Target, VOC domain-containing protein: MKIACTHLWVHDQEVALKFWTEKVGMEVREDVSFPEEMGAFRWLTVGPPGQDDVSIVLMAVPGAPVMDESTREQVLDLTAKGFAGTVFLTTDDCQASYEQLSARGVEFTEPPNQMPYGIDSGFRDPSGNSVRLTQRTI

Starting nanobody, numbered sequentially along the chain: EVQLQASGGGLVQPGGSLRLSCAASGITVSDNYMSWYRQAPGKQREVVATINDEGKIRYQDSVEGRFTISRDMAKNTVYLQMNSLKPEDTAVYFCNALRPYFDAGLYWGQGTQVTVSS

Predicted complex (target, then binder):
Amino acid sequence: MKIACTHLWVHDQEVALKFWTEKVGMEVREDVSFPEEMGAFRWLTVGPPGQDDVSIVLMAVPGAPVMDESTREQVLDLTAKGFAGTVFLTTDDCQASYEQLSARGVEFTEPPNQMPYGIDSGFRDPSGNSVRLTQRTI
Amino acid sequence: EVQLQASGGGLVQPGGSLRLSCAASGITVSDNYMSWYRQAPGKQREVVATINDEGKIRYQDSVEGRFTISRDMAKNTVYLQMNSLKPEDTAVYFCNALRPYFDAGLYWGQGTQVTVSS
């Protein structure tokens, strides 16, 4: 078996798409939308260049009948607080990636710092999901 | 494993009719957005018709009134009845399935060739 995809809850799919593609540098893989009269659903996936066999689904937090209003509000809140998901990315050069992504407007919560497993940094997506960007030493 | 098998294509004269079938396994057609797409030579794949999980239907403007999408729950199959066929309908036709949220996934079937010419 292989992991084909996993999802992140996002508050706004278009905002998330621009962040993950224009700022982080991922590619759109699939973008299939349906209008309001058909249920207003958008299947939106992204992934890193050169890693074609795995994707991240940028999934809007649904309302009824999938989630009632209280449940939806809890998911939105937990996502904003960074408790919904984490994406772990690696890079060949954490300092260079940090400078490049910062120049594109990514606001890092942690700049590159030496850890036992490598040089590590962190930021948030617009919905509050955590991202670790690590240059592994092993 | 999810499988979608499109069939029923062929060669037909302008004004003729064909019925395409999309037999599904590994999913239930009534739980999914079921769509027909087509891809003509040198063109991008385009949606032709969709029936959603609630049974609401939408057609591409160029086929509305000529094509009818339907499903048979007992056979777990989606159909595309194509009437008044034109040369510009010539394409490979594909079905797909999308289940939003619960067991979310996008699945494509293999295509079936439709050729409309005299």
């Amino acid at each position: 078996m292989k992991i084909a995809c996993t999802h992140l809850w996002v508050h706004d799919q278009e905002v998330a798409l621009k962040f993950w593609t224009e700022k982080v540098g991922m590619e759109v893989r699939e973008d299939v939308s349906f209008p309001e009269e058909m249920g207003a659903f958008r299947w939106l996936t992204v992934g890193p260049p050169g890693q074609d066999d795995v994707s991240i689904v940028l999934m809007a937090v649904p309302g009824a009948p999938v989630m009632d209003e209280s449940t939806r509000e809890q998911v939105l809140d937990l996502t904003a607080k960074g408790f919904a998901g984490t994406v772990f990315l690696t890079t060949d050069d954490c300092q260079a990636s940090y400078e490049q992504l910062s120049a594109r407007g990514v606001e890092f919560t942690e700049p590159p710092n030496q850890m036992p497993y490598g040089i590590d940094s962190g930021f948030r997506d617009p919905s509050g999901n955590s991202v670790r960007l690590t240059q592994r030493t092993i | 494993e999810v499988q979608l098998q499109a069939s029923g294509g062929g060669l037909v004269q302008p004004g003729g009719s064909l019925r395409l079938s999309c037999a599904a396994s590994g999913i239930t057609v009534s739980d999914n957005y079921m769509s027909w797409y087509r891809q003509a030579p040198g063109k991008q794949r385009e949606v032709v018709a969709t029936i959603n999980d609630e049974g609401k239907i939408r057609y591409q403007d160029s086929v509305e009134g000529r094509f009818t999408i339907s499903r048979d729950m007992a056979k777990n199959t989606v159909y595309l009845q194509m009437n008044s066929l034109k040369p510009e309908d010539t394409a490979v036709y594909f079905c797909n399935a999308l289940r939003p949220y619960f067991d979310a996934g996008l699945y494509w079937g293999q295509g079936t060739q439709v050729t409309v010419s005299s």

All structures and binding effects described here were computed, not measured.

## Mutant 1

Within the binder, Tyr33Gly + Leu106Val greatly decreased predicted affinity relative to the starting design, which served as the initial reference. In CDR1, Tyr33 had rested against target Phe34 and Met38 and hydrogen-bonded to the Met38 backbone, while Leu106 in CDR3 had contacted target Glu30 and Trp43. The mutant could not be placed reliably on the target. Losing an aromatic ring and shortening an aliphatic side chain probably removed useful packing, although the two effects were not separated.

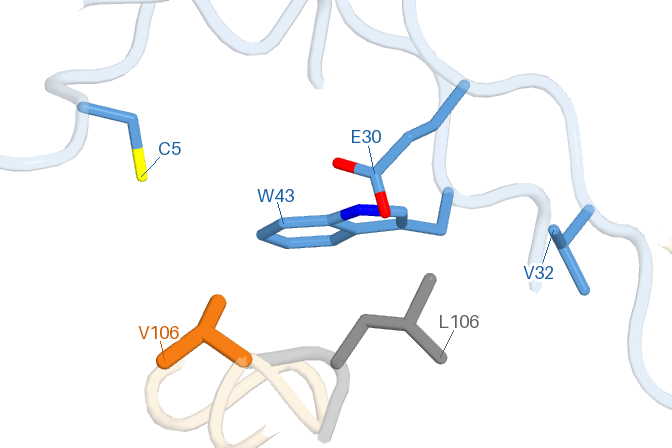
Leu106Val near target Cys5, Glu30, Val32 and Trp43, with the old side chain in gray, the new one in orange and target residues in blue. Dashes in these pictures mark polar contacts in a single prediction; a bond that most other predictions lack is treated as absent in the text.

## Mutant 2

When Thr50Met + Ile51Leu + Phe102Tyr was introduced, predicted affinity rose, and this mutant became the reference. In CDR2, Thr50 had contacted target Phe34 and Met38, whereas Met50 lay against Phe34 and Pro35, a nonpolar surface plausibly suited to its flexible side chain. Binder Leu51 only grazed the target, and Tyr102 in CDR3 retained the contact with target Val66. Elsewhere, binder Tyr33 left target Met38 and hydrogen-bonded to the Gly39 backbone, and binder Leu106 gained target Val32.

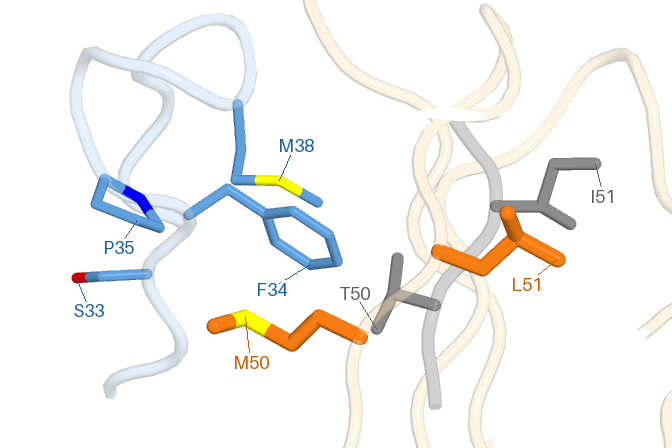
Thr50Met + Ile51Leu with target Ser33, Phe34, Pro35 and Met38.

## Mutant 3

Predicted engagement of the target by the Ser35Arg mutant waned sharply, and the substitution was dropped. Ser35 in CDR1 had made only marginal contact with target Phe34, and no dependable complex was obtained with arginine. A long, charged side chain may have been difficult to accommodate beside that aromatic ring.

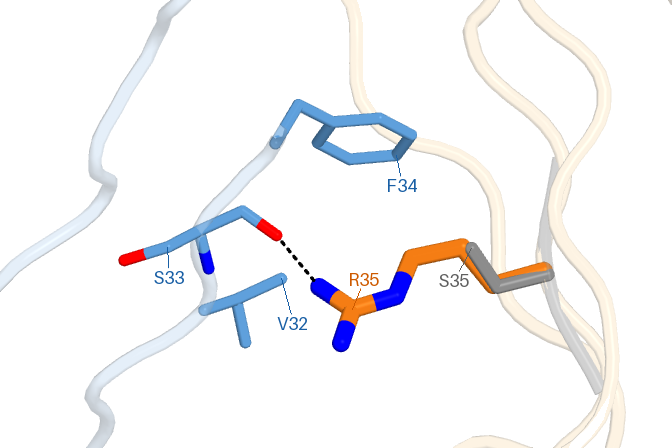
Ser35Arg with target Val32, Ser33 and Phe34.

## Mutant 4

Computationally, the binder carrying Arg58Tyr + Leu106Ala bound less favorably than the reference, which was retained. Tyr58 in CDR2 lay against target Pro35, Glu37 and Met38 but lacked arginine's salt bridge to Glu37. Binder Ala106 kept target Trp43 while losing Glu30 and Val32. The hydrogen bonds from binder Tyr33 and Asn52 to the target backbone also disappeared. New packing by binder Met50, Pro100 and Tyr101 apparently did not offset these losses.

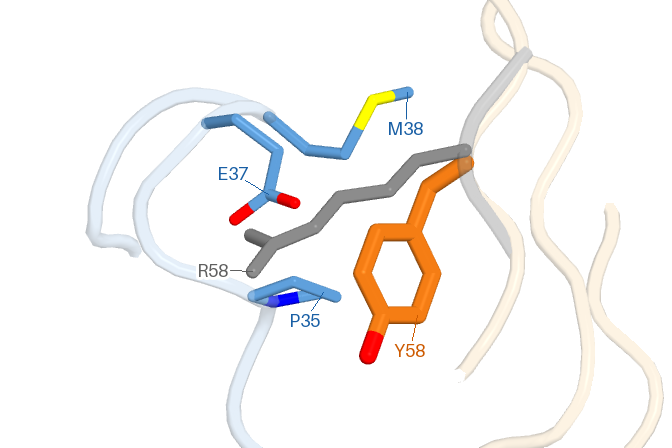
Arg58Tyr with target Pro35, Glu37 and Met38, the old binder superposed on the new pose.

## Mutant 5

In silico, the affinity of the Ile57Tyr mutant was on par with the reference, and the substitution was not adopted. Both side chains at this CDR2 position merely brushed target Met38, which may explain why the larger ring was tolerated. Neighboring binder Lys56 lost its contact with that methionine at no evident cost.

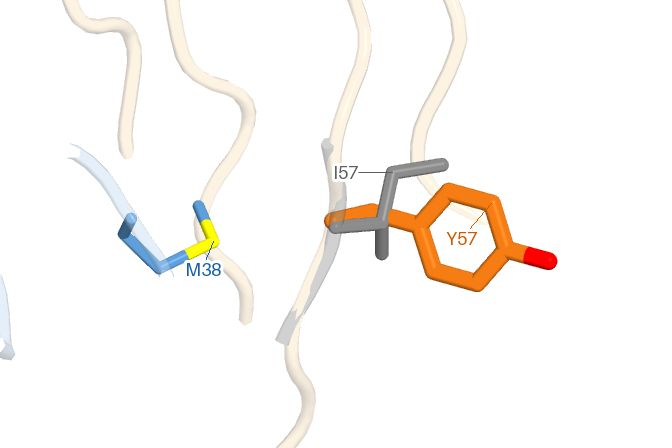
Ile57Tyr with target Met38.

## Mutant 6

Ile57Thr + Leu106Tyr seemed to hurt predicted binding severely and was not carried forward. No reliable binding mode emerged. Binder Ile57 had been peripheral, whereas Leu106 had fitted against target Glu30, Val32 and Trp43. A poor fit of the rigid tyrosine ring there was the likelier cause, but neither substitution was tested alone.

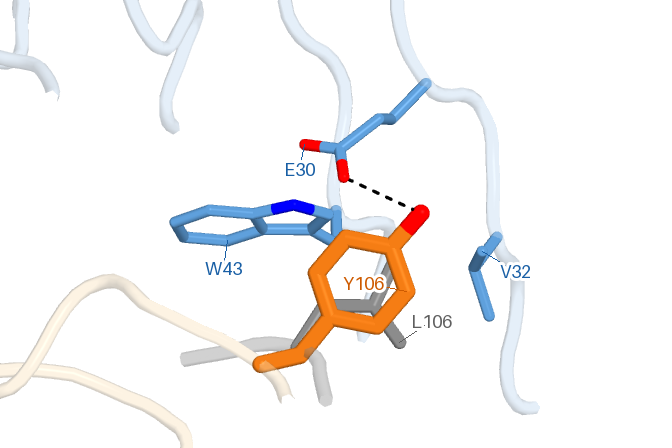
Leu106Tyr with target Glu30, Val32 and Trp43.

## Mutant 7

Within the binder, Lys56Val + Ala104Leu + Leu106Glu markedly decreased predicted affinity, leaving the reference unchanged. Lys56 had contacted target Met38, and Ala104 in CDR3 had contacted target Phe41 and Trp43. Glutamate at binder position 106 would have brought a negative charge near target Glu30 and the nonpolar Val32 and Trp43. Repulsion was therefore plausible, but with three substitutions and an uncertain complex, the cause could not be assigned.

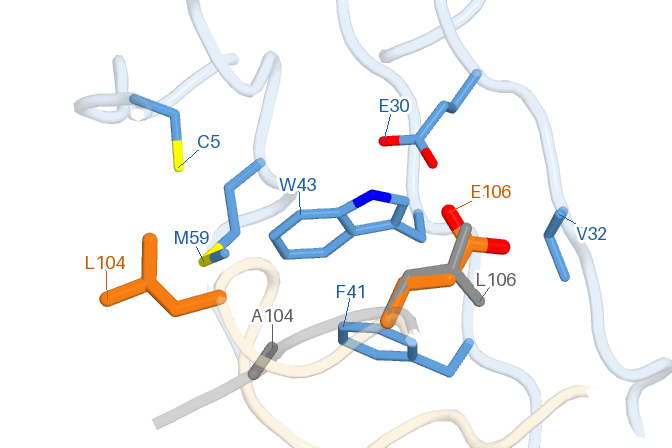
Ala104Leu + Leu106Glu superposed on the earlier design's pose, with target Glu30, Val32, Phe41, Trp43 and Met59.

## Mutant 8

When the reversion Leu51Ile was put into the binder, predicted affinity held. Either isomer made only glancing contact with target Phe34 and Met38, suggesting that this position had contributed little to the gain in mutant 2. The reference kept Leu51.

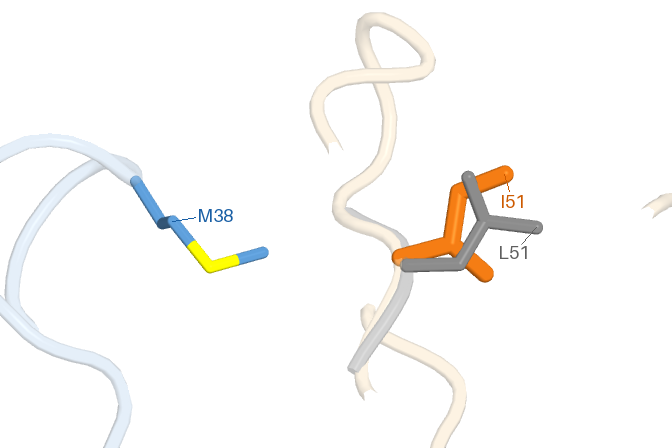
Leu51Ile with target Met38.

## Mutant 9

Modelled engagement of the target by the Met50Thr revertant weakened, so methionine was kept. Threonine retained target Phe34 but exchanged Pro35 for Met38, and the hydrogen bond from binder Tyr33 returned from the backbone of target Gly39 to that of Met38. This single substitution undid much of the rearrangement seen in mutant 2, supporting Met50 as a contributor to that gain.

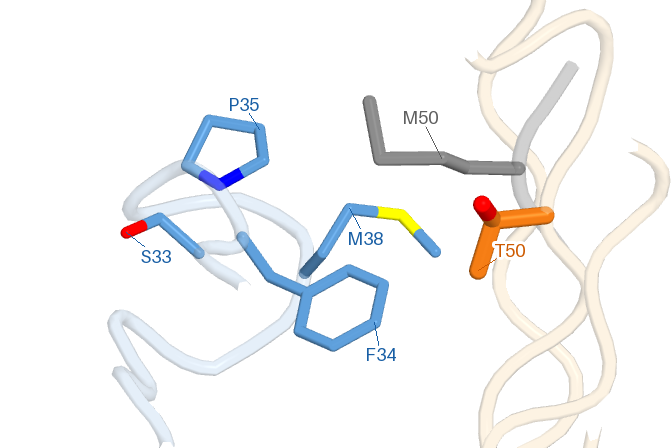
Met50Thr with target Ser33, Phe34, Pro35 and Met38.

## Mutant 10

Computationally, the binder carrying Leu98Gln bound far less favorably than the reference and was set aside. Leu98 in CDR3 had sat among three target aromatics, Phe34, Phe41 and Trp43, and the mutant had no well-defined placement. Glutamine is similar in size, so the likely penalty was burying a polar amide in a hydrophobic cluster.

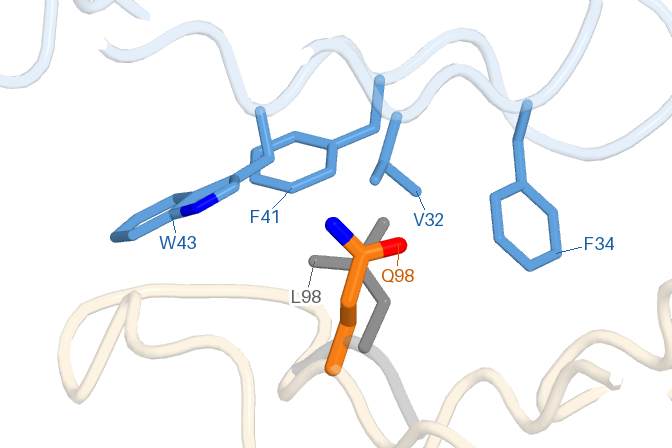
Leu98Gln with target Val32, Phe34, Phe41 and Trp43.

## Mutant 11

In silico, the affinity of the Leu51Met + Leu106Arg mutant declined steeply, and the reference stood. The complex could not be modelled with confidence. Binder Leu51 had scarcely reached the target, making position 106 the more probable source. Although arginine could in principle pair with target Glu30, leucine's nonpolar contact with target Val32 and Trp43 may have mattered more.

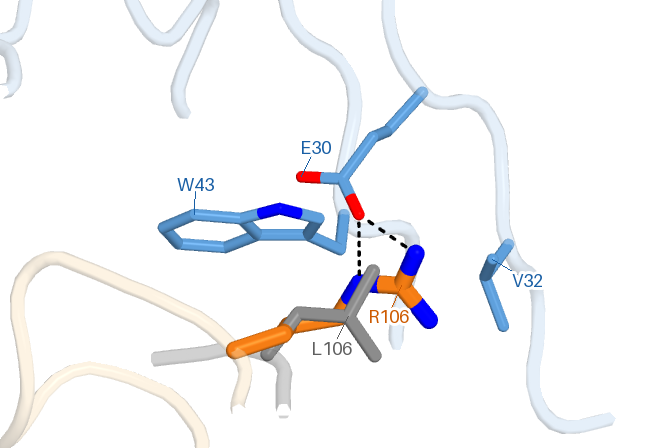
Leu106Arg with target Glu30, Val32 and Trp43.

## Mutant 12

Arg99Leu appeared to help predicted binding greatly, and this mutant became the reference. Arg99 in CDR3 had made no consistent target contact, and leucine only skimmed target Phe41, so direct contacts did not explain the gain. Adjacent binder Leu98 acquired target Val32 and Ser33, and binder Met50 acquired target Met38, while binder Lys56 and Ala104 lost target Met38 and Trp43, respectively. Replacing the charged residue may have let the loop settle differently against the hydrophobic surface.

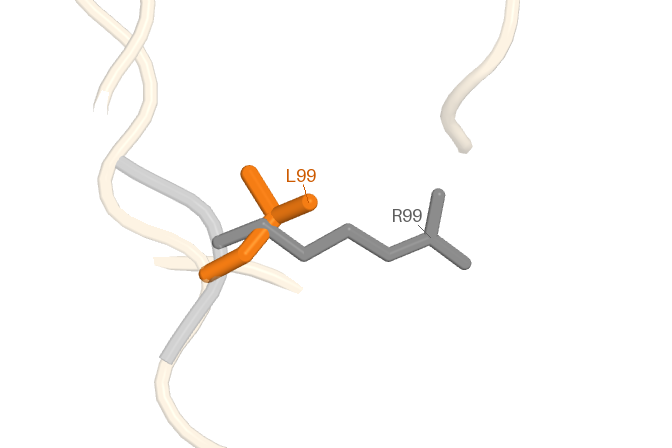
Arg99Leu, with no target residue near enough to be drawn.

## Mutant 13

Within the binder, Arg58Lys + Ala104Pro increased predicted affinity, and both substitutions entered the reference. Lys58 preserved the salt bridge to target Glu37 and the contact with Met38. Pro104 kept alanine's contact with target Phe41 and added Met59, and its ring may also have stiffened CDR3. Target Met38 regained contact with binder Lys56 and lost it with Met50. The share owed to each substitution was not resolved.

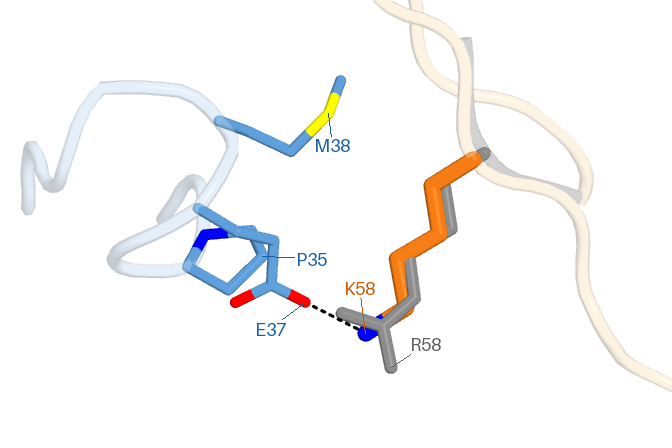
Arg58Lys with target Pro35, Glu37 and Met38.

## Mutant 14

When Asn52Ile was introduced, predicted affinity fell sharply, and asparagine was retained. Asn52 in CDR2 had contacted target Phe34 and Met38 and hydrogen-bonded to the Met38 backbone. The mutant yielded no trustworthy pose. Isoleucine's branched side chain cannot form that bond, suggesting that added hydrophobicity was no replacement for a well-placed amide.

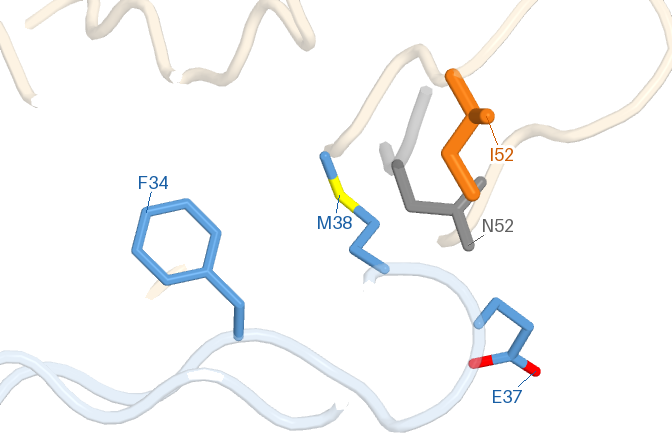
Asn52Ile with target Phe34, Glu37 and Met38.

## Mutant 15

Predicted engagement by the Asn52Gln + Leu99Gln + Gly105Lys mutant dropped far below that of the reference, which was kept. Its position on the target was uncertain. The longer amide at binder position 52 may have misplaced the hydrogen bond to target Met38. Binder Leu99 and Gly105 had only lightly touched target Phe41 and Trp43, respectively, but losing the favorable leucine or the flexible glycine could have altered CDR3.

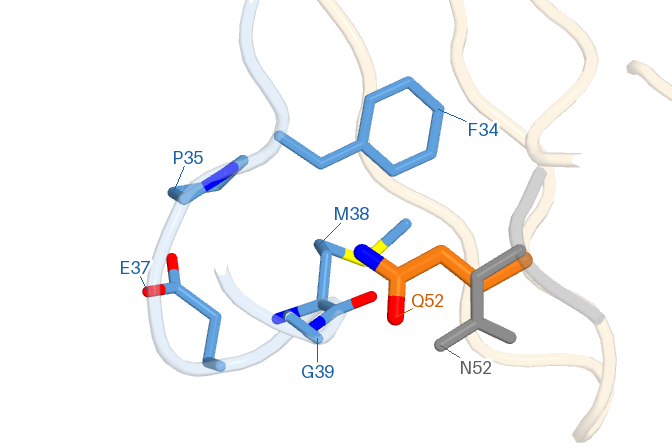
Asn52Gln superposed on the earlier design's pose, with target Phe34, Pro35, Glu37, Met38 and Gly39.

## Mutant 16

Computationally, the binder carrying Leu98Ile + Tyr101Ser + Gly105Asp bound much less favorably than the reference and was not adopted. In CDR3, Ile98 kept target Phe41 but exchanged Val32 and Ser33 for Phe34. Ser101 lost tyrosine's packing against target Pro65 and Val66, and Asp105 made no persistent contact. Binder Tyr33 also lost target Phe41 and shifted its hydrogen bond from Gly39 to Met38, while binder Asn52 lost target Phe34. Reduced nonpolar packing probably contributed, though no one substitution could be held responsible.

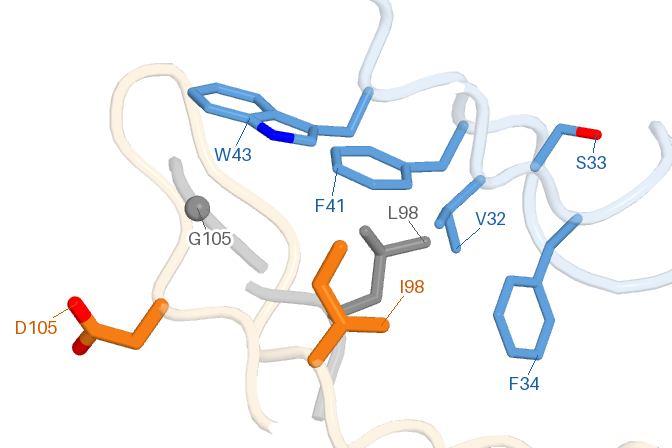
Leu98Ile + Gly105Asp with target Val32, Ser33, Phe34, Phe41 and Trp43.

## Final design and target preferences

Mutant 13 was the best design overall, carrying Thr50Met + Ile51Leu + Arg58Lys + Arg99Leu + Phe102Tyr + Ala104Pro. It was predicted to bind far better than the starting nanobody, and its interface was modelled with confidence.

Final sequence: EVQLQASGGGLVQPGGSLRLSCAASGITVSDNYMSWYRQAPGKQREVVAMLNDEGKIKYQDSVEGRFTISRDMAKNTVYLQMNSLKPEDTAVYFCNALLPYYDPGLYWGQGTQVTVSS

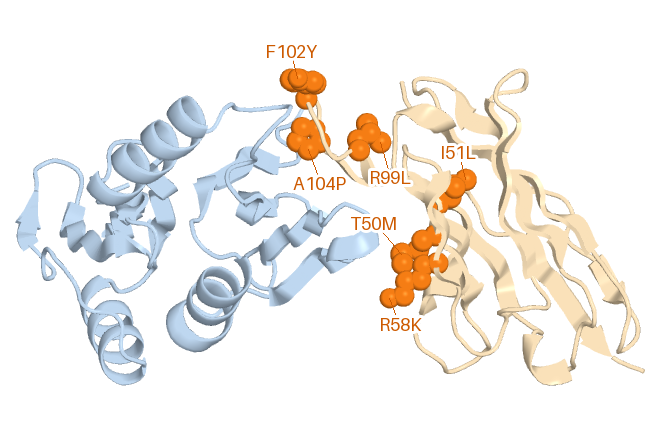
The final complex, with the target in pale blue, the binder in pale orange and side chains differing from the start as orange spheres.

The predictions favored a largely nonpolar CDR3 over the target's strands. Binder Leu98 covered target Val32, Ser33 and Phe41, binder Pro100 and Pro104 shared Phe41, and binder Leu106 met target Glu30, Val32 and Trp43. Leucine was strongly preferred to arginine at binder position 99 despite little direct contact. Binder Tyr101 and Tyr102 supplied aromatic rings against the target loop at Pro65 and Val66, with Tyr102 hydrogen-bonded to the Pro65 backbone.

Along target Phe34 to Gly39, the predictions favored methionine at binder position 50 together with specific polar contacts. Binder Tyr33, Asn52 and Lys56 hydrogen-bonded to the backbones of target Gly39, Met38 and Glu37, respectively, and a positive side chain at binder position 58 paired with target Glu37. Binder positions 51 and 57 tolerated the single substitutions tried.

The clearest features to avoid in the binder, by these predictions, were arginine at 35, isoleucine at 52 and glutamine at 98. Every mutant that replaced Tyr33, Tyr101, Gly105 or Leu106 also fared worse, although always alongside other substitutions, so the case for conserving those residues was less direct.